Binding a nanobody to a ComGF family competence protein

This site on the ComGF family competence protein of Latilactobacillus curvatus sets water-avoiding groups beside charged ones. The target's aromatic F97 and F115 share the surface with H94, P96 and acids including D31, E95, E99, E113 and E117, so a binder has to accommodate both kinds of chemistry. All structures and outcomes here come from a structural model, and although plausible, none has been verified by experiment.

Target sequence: MATTKTLTHTTQLTQMERQNINWHISMIELDRFLDDAQFISIEQANYEQQLTVAKDSKRRYTLTKTKKELVVSSTKNGYMPLFDGVSRLKMVYHEPFLELEARLSDGTAYQHECFLEAQHDTKNTD

Starting nanobody: QVQLVESGGGLVQAGGSLRLSCAASGSISSNNPAGWYRQAPGKQRELVAAITLQGRTKYADSVKGRFTLSRDNAKNTVYLQMNSLKPEDTAVYYCNVPSPRSYWGQGTQVTVSS

Structure prediction before any mutation:
């Protein structure tokens, strides 16, 4: 007769606490991903914003929401999911900052500001 | 109405230090991101250092380890501590708040003599 012994760690994070930690981890990953990237554009496609960045002359990536998932993808280099449960994504670029807001279906909103360099010379000394 | 006031520039010998200050007033939140840019004669304006709303900093490679960006939220002020200055650091330094609309200070001259 086998006796099942369960050592239960009685401390559990609430769903909201887990979600906050996951968001934080995802934004650390996004920051690291963007560290060697340059901004190309933000375009509206099918009611979703799509950020395009380059890492060099060949490697291009997009950040967008696909269904409810915030994801970085590339036709050549695969798929990097960042965060789930997103109902609305908003992105704004003001060099050298990418501002990102993810709104969940329950109305919770997460915000994050990333560094993202511009791709070509900016002549803003008008 | 928003004002950015840079101060702390001047003439210094190579190897010296300066501390730049940027004070923001008006309706810009003290939590707005801030950047320091510089422009030498005949060159494009370049990022020197910036800080995000979350407090993450970024430095140009040419100044890493020598310059330190800090923020005093109580005074709505951002500081740039510049150590081990080199003649190539000579430029007009501008404080910038890029969101929701770029706001620039009038600039402060830093001159590093050899």
């Amino acid at each position: 007769m086998a006796t099942t012994k369960t050592l239960t760690h009685t401390t559990q994070l609430t769903q909201m606490e887990r979600q906050n930690i996951n968001w934080h981890i995802s934004m650390i990953e996004l920051d690291r991903f963007l560290d060697d990237a340059q901004f190309i554009s933000i375009e509206q496609a099918n009611y979703e914003q799509q950020l395009t960045v380059a890492k060099d002359s060949k490697r291009r990536y997009t950040l967008t929401k696909t269904k409810k998932e915030l994801v970085v993808s590339s036709t050549k280099n695969g798929y990097m999911p960042l965060f789930d449960g997103v109902s609305r994504l908003k992105m704004v670029y003001h060099e050298p900052f990418l501002e990102l807001e993810a709104r969940l279906s329950d109305g919770t909103a997460y915000q994050h500001e990333c560094f993202l360099e511009a791709q070509h010379d900016t002549k803003n000394t008008d | 109405q928003v004002q950015l006031v840079e101060s702390g520039g001047g003439l210094v010998q190579a190897g010296g230090s300066l501390r730049l200050s940027c004070a923001a007033s008006g309706s810009i939140s003290s939590n707005n991101p801030a950047g320091w840019y510089r422009q030498a004669p005949g060159k494009q304006r370049e990022l020197v250092a910036a800080i995000t709303l979350q407090g993450r900093t970024k430095y140009a490679d040419s100044v890493k380890g020598r310059f330190t960006l800090s923020r005093d939220n109580a005074k709505n002020t951002v500081y740039l501590q510049m150590n081990s200055l080199k003649p190539e650091d000579t430029a007009v330094y501008y404080c910038n708040v890029p969101s929701p609309r770029s706001y620039w200070g009038q600039g402060t001259q830093v001159t590093v003599s050899s």

Residues are numbered sequentially along each chain, without an antibody numbering scheme. Each mutant is made from and compared with the template, the best design so far, which is initially the starting nanobody.

1. The binder's I51 in CDR2 grazes the target's F97 and F115, while P98 in CDR3 rests on the target's H94 and F97 and hydrogen-bonds to H94 through its backbone. Is the binder predicted to bind better with I51N and P98Q? No, far worse. The model finds no reliable pose. Both changes make a nonpolar side chain polar, which may suit these aromatic neighbours poorly.

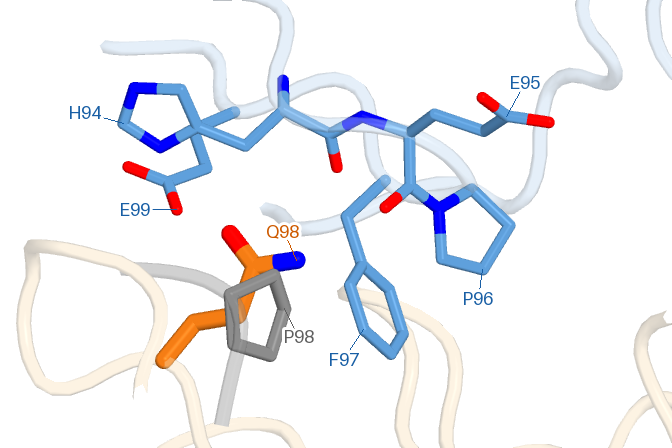
P98Q, overlaid on the template's pose near target H94 and F97, with the old side chain gray, the new one orange and target residues blue. In every panel, a dashed line is a polar contact in that particular model; the discussion ignores those that don't recur across predictions.

2. The binder's T57 in CDR2 only brushes the target's F115, and P98 lies against the target's H94 and F97. Is the predicted effect of T57I and P98V on affinity positive, negative, or null? Strongly negative. With no dependable complex to inspect, the cause is unclear and cannot be assigned to either change.

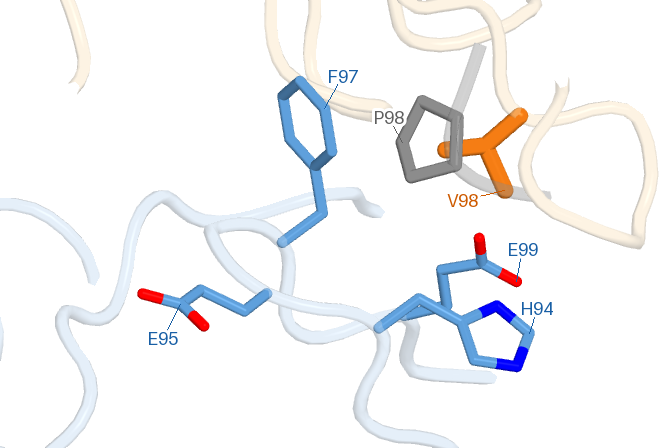
P98V, overlaid on the template's pose near target H94 and F97.

3. In CDR2, the binder's T52 touches the target's F97 and F115, while R56 lies against F115 and forms a salt bridge with the target's D31. Should T52I with R56K be considered a gain-of-binding mutant? No, it is predicted to lose much of its binding, and its placement becomes uncertain. Lysine keeps the charge, but may be a poor substitute for arginine's longer reach and flat tip.

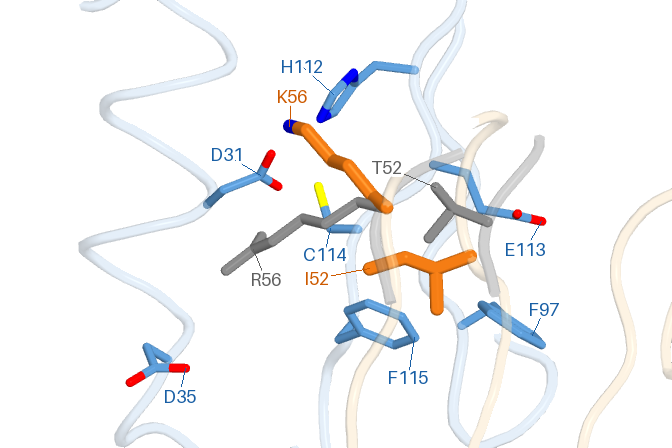
T52I and R56K, overlaid on the template's pose near target D31, F97 and F115.

4. The binder's small A50 in CDR2 sits against the target's F97 and F115, and R56 pairs with the target's D31. If A50Y and R56Q were the only differences from the template, would predicted binding remain the same? No, it would fall sharply. No convincing pose emerges. Tyrosine may crowd the two rings, and neutral glutamine cannot form a salt bridge.

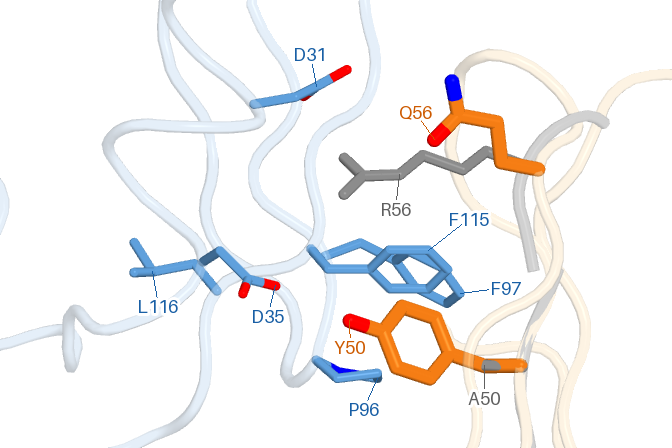
A50Y and R56Q, overlaid on the template's pose near target D31, F97 and F115.

5. Again the binder's A50 meets the target's F97 and F115, and R56 meets its D31 and F115. How would predicted binding shift if the binder took on A50L and R56Y? It would likely weaken greatly. The model cannot settle on a complex. Leucine may be too large here, and tyrosine offers D31 no positive charge, though the two effects cannot be separated.

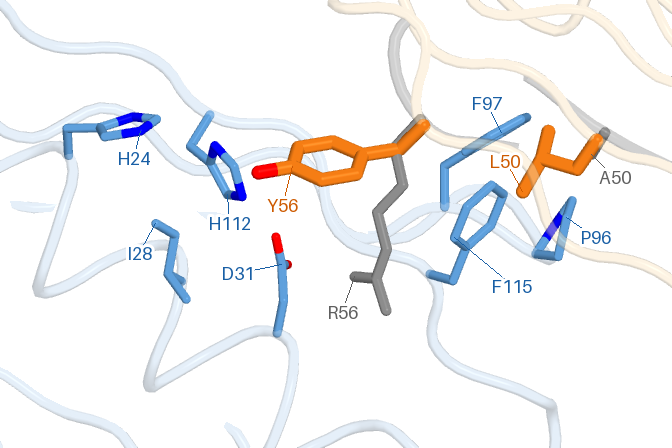
R56Y and A50L, overlaid on the template's pose near target D31, F97 and F115.

6. The binder's P33 in CDR1 contacts the target's F97 and E113, and Q54 in CDR2 touches the target's H112 and bonds to the E113 backbone. In CDR3, P98 meets the target's H94 and F97, and S99 hydrogen-bonds to its E99. Is binding expected to improve with P33S, Q54L, P98F and S99D? No, it is far worse, with no trustworthy pose. Losing two rigid prolines may loosen the loops, and the phenylalanine may not fit.

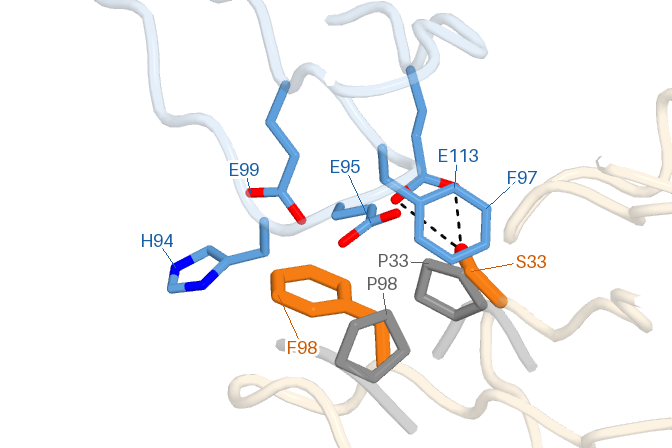
P98F and P33S near target H94, F97 and E113.

7. The binder's P33 rests on the target's F97 and E113, while I51 skims its F97 and F115. Is the computed effect of P33N and I51V on affinity positive, negative, or null? Negative. N33 keeps both contacts and adds a hydrogen bond to E113, and V51 remains peripheral. However, the binder's L53 loses its backbone hydrogen bond to E113, so the new bond may come at the expense of a better one.

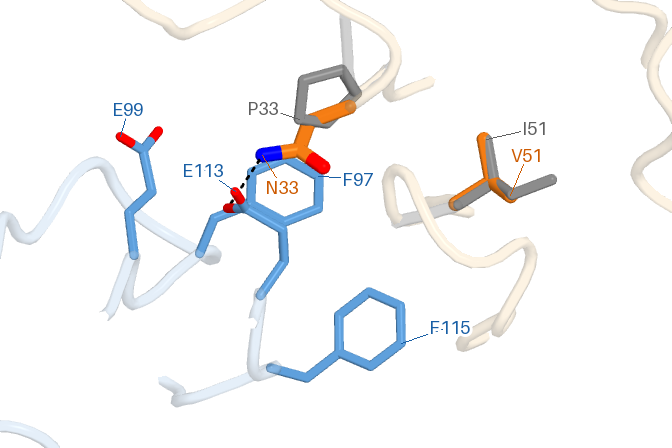
P33N and I51V near target F97, E113 and F115.

8. The binder's P33 and P98 both lean on the target's F97, I51 scarcely reaches it, and S99 bonds to the target's E99. Should P33L, I51T, P98Y and S99T together count as a gain-of-binding mutant? No, the model predicts a large loss and gives no reliable pose. Bulkier replacements for both prolines may crowd F97, although any of the four changes could contribute.

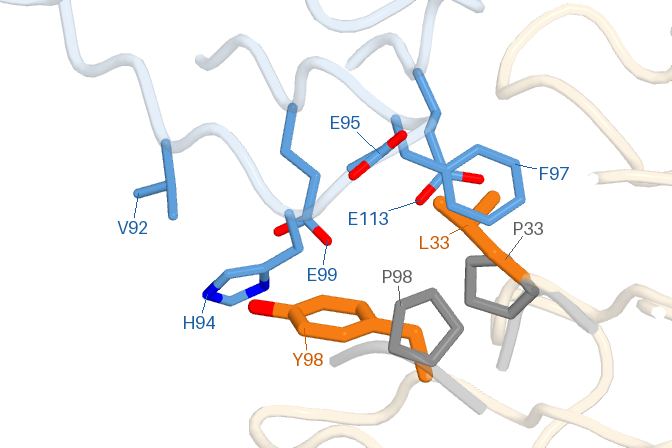
P98Y and P33L, overlaid on the template's pose near target H94, F97 and E113.

9. The binder's T52 sits on the target's F97 and F115. Its I51 and T57 only graze this patch, as P100 in CDR3 does the target's H94. If I51M, T52G, T57S and P100V were the only differences, would predicted binding stay the same? No, it would drop steeply. The pose becomes uncertain, perhaps partly because glycine leaves no side chain to cover the rings.

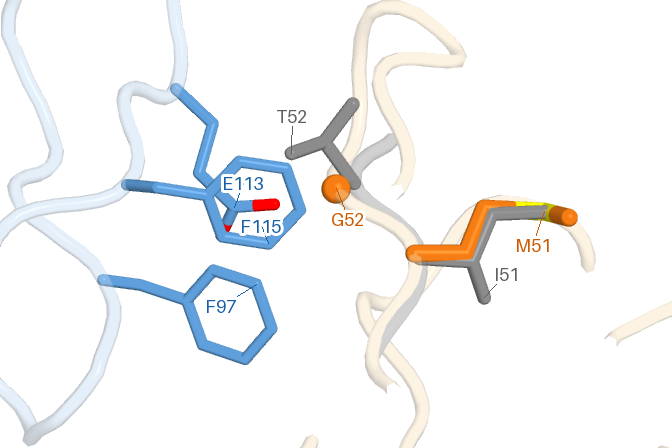
T52G and I51M, overlaid on the template's pose near target F97, E113 and F115.

10. The binder's I28 in CDR1 makes no lasting contact, while L53 in CDR2 lies against the target's E113 and hydrogen-bonds to it through the backbone. How would predicted binding shift with I28V and L53S? It would probably strengthen. S53 keeps the backbone bond and adds a side-chain bond to E113. The binder's R56 gains a bond to the E113 backbone, while Q54 loses its own and stops packing on the target's H112 and E113. V28 stays clear of the target, so the likelier explanation is that a hydroxyl suits a carboxylate better than leucine does. Both changes enter the template.

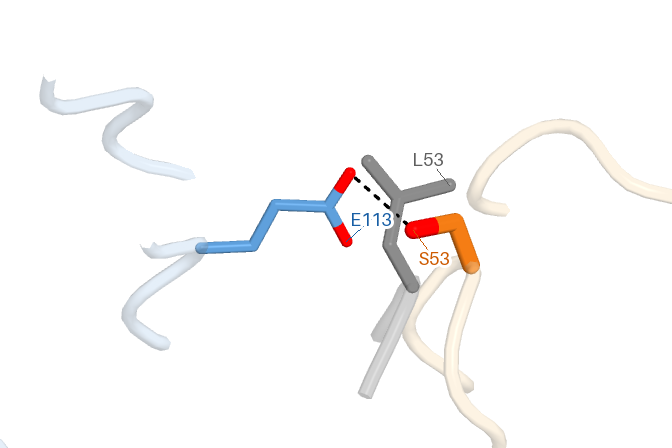
L53S beside target E113.

11. The binder's R56 now engages the target's D31, E113 and F115, and S99 bonds to its H94 and E99. In CDR3, the binder's N96 and P100 brush the target's E95 and H94, respectively. Is binding predicted to improve with R56I, N96L, S99G and P100I? No, it is far worse. I56 keeps only the F115 contact, L96 stays marginal, and G99 and I100 make no steady contact. The binder's Y37 gains contact with E95, but T52 loses contact with E113. Removing a salt bridge and several hydrogen bonds probably explains the loss.

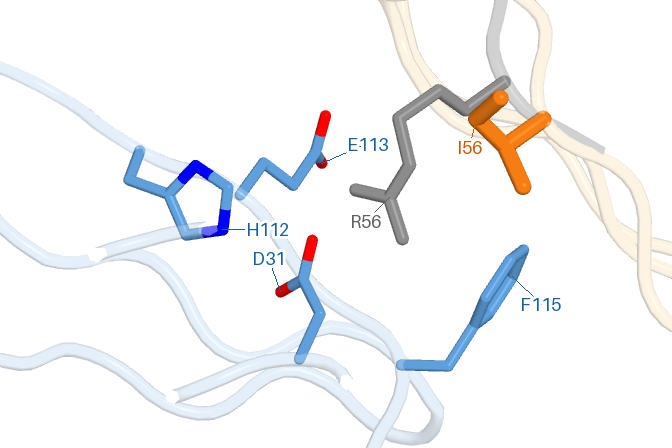
R56I near target D31, E113 and F115.

12. The binder's T52 touches the target's F97, E113 and F115, P98 rests on its H94 and F97, S99 bonds to its H94 and E99, and P100 grazes H94. Is the predicted effect of T52I, P98V, S99D and P100G positive, negative, or null? Essentially null, so the template stays. I52, V98 and G100 keep their predecessors' contacts, while D99 lets go. The binder's framework Y37 gains packing on the target's E95 and P96 and a hydrogen bond to E95, which may offset that loss. T52I and P98V are thus tolerable, at least in this setting.

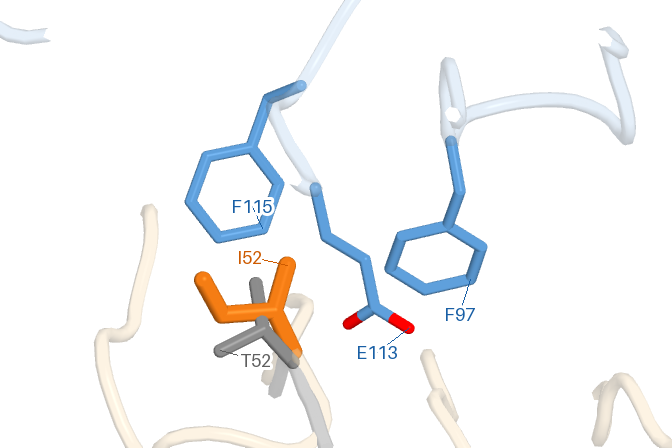
T52I near target F97, E113 and F115.

13. The binder's T57 skims the target's F115, and S99 hydrogen-bonds to its H94 and E99. Should T57Q with S99R be considered a gain-of-binding mutant? No, it is predicted to lose binding heavily. Yet R99 forms salt bridges with the target's E99 and E113, Q57 remains peripheral, and the binder's Y37 gains contact with the target's P96. Apart from the lost H94 contact, little here explains the result, and extra salt bridges evidently guarantee nothing.

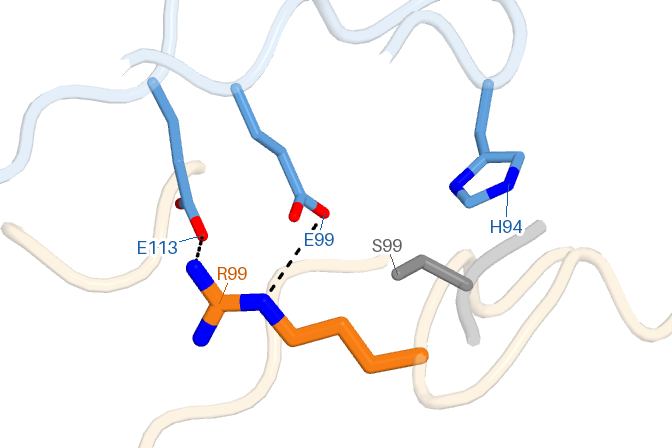
S99R near target H94, E99 and E113.

14. The binder's P33 rests on the target's F97, while K58 in CDR2 lies along the target's F115 and forms a salt bridge with its E117. If P33I and K58N were the only differences, would modelled binding remain the same? No, it would decrease greatly. I33 loses contact, and N58 keeps F115 but not the salt bridge. The binder's A34 now reaches F97, but A50 leaves it, and L47 leaves the target's P96. Lost charge pairing and disturbed packing probably both matter.

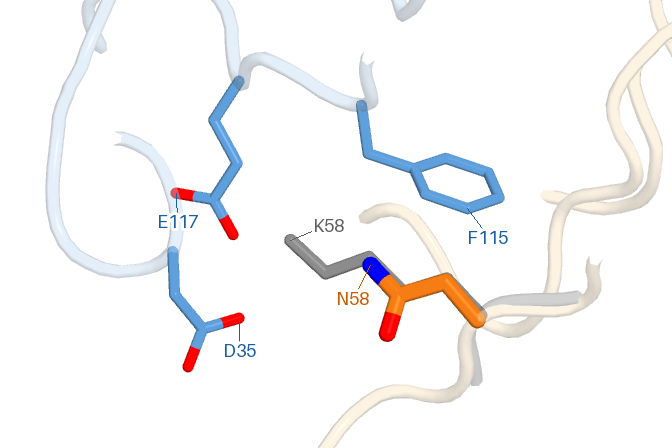
K58N near target F115 and E117.

15. The binder's N32 in CDR1 has no stable contact, T52 meets the target's F97, E113 and F115, P98 meets its H94 and F97, and P100 brushes H94. How would predicted binding shift with N32A, T52L, P98V and P100G? It would probably strengthen. L52 also reaches the target's C114, while A32, V98 and G100 match the old contacts. In the binder's framework, Y37 packs on the target's E95 and P96, and R45 forms a salt bridge with E95, although R56 loses its bond to the E113 backbone. Leucine may cover the aromatic patch better, but this mutant also differs from mutant 12 at positions 32 and 99, so the credit is uncertain. All four changes enter the template.

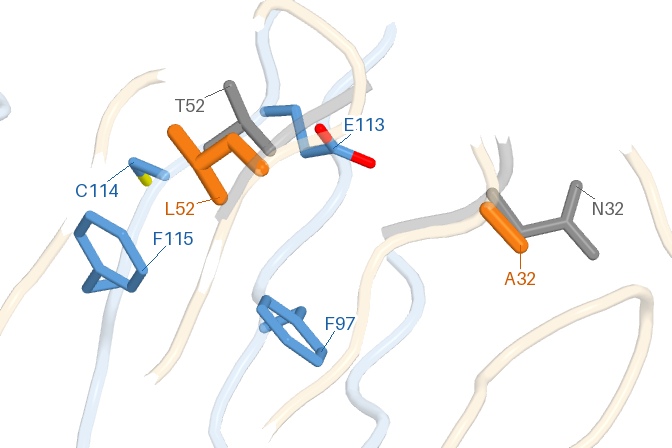
T52L and N32A, with target F97, E113, C114 and F115.

16. The binder's V28 and S99 now lack steady contacts, while Q54 and T57 graze the target's E113 and F115, respectively. Is binding predicted to improve with V28I, Q54D, T57I and S99D? No, it is worse. The new residues are equally peripheral, but the binder's R56 stops packing on the target's D31 and F115, despite regaining its bond to the E113 backbone. Two added carboxylates may also be unwelcome near this acidic surface. The template stays.

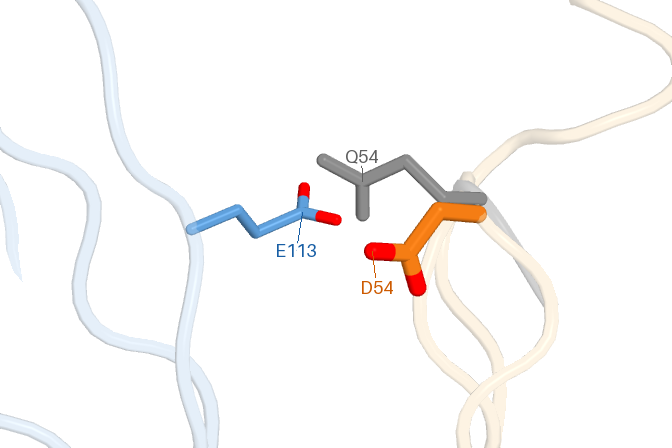
Q54D beside target E113.

The best design is mutant 15, which carries I28V, N32A, T52L, L53S, P98V and P100G. It is predicted to bind far better than the starting nanobody, with a confidently modelled interface.

Final nanobody: QVQLVESGGGLVQAGGSLRLSCAASGSVSSNAPAGWYRQAPGKQRELVAAILSQGRTKYADSVKGRFTLSRDNAKNTVYLQMNSLKPEDTAVYYCNVVSGRSYWGQGTQVTVSS

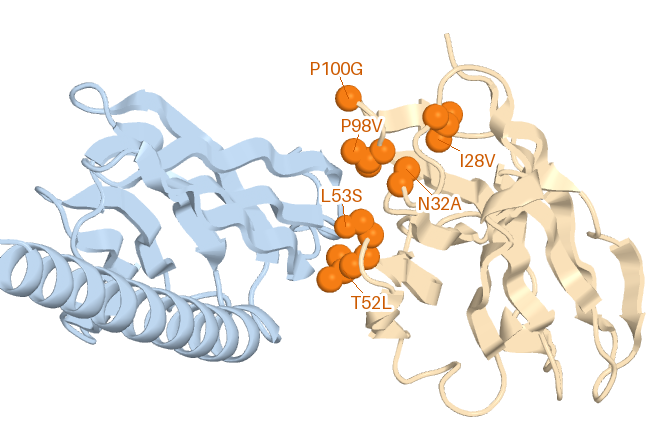
The final complex, with the target pale blue, the binder pale orange and side chains that differ from the start shown as orange spheres.

The predictions favor a snug nonpolar cover for the target's F97 and F115, supplied by the binder's P33, small A50, L52 and compact V98, which also meets the target's H94. Around this core they favor polar and positive partners for the acids: the binder's S53 for the target's E113, R56 for D31, K58 for E117 and R45 for E95. The framework extends the interface, with the binder's Y37 and L47 on the target's P96, and Q44 against the target's H120 and D121.

Changes always came in groups, so the cautions are inferences. The predictions argue against replacing the binder's P33, R56 or K58, enlarging A50, stripping the side chain from position 52, or putting a polar or aromatic residue at 98. Every mutant that alters the binder's I51 or T57 also fares worse, although both residues make only glancing contact with the target.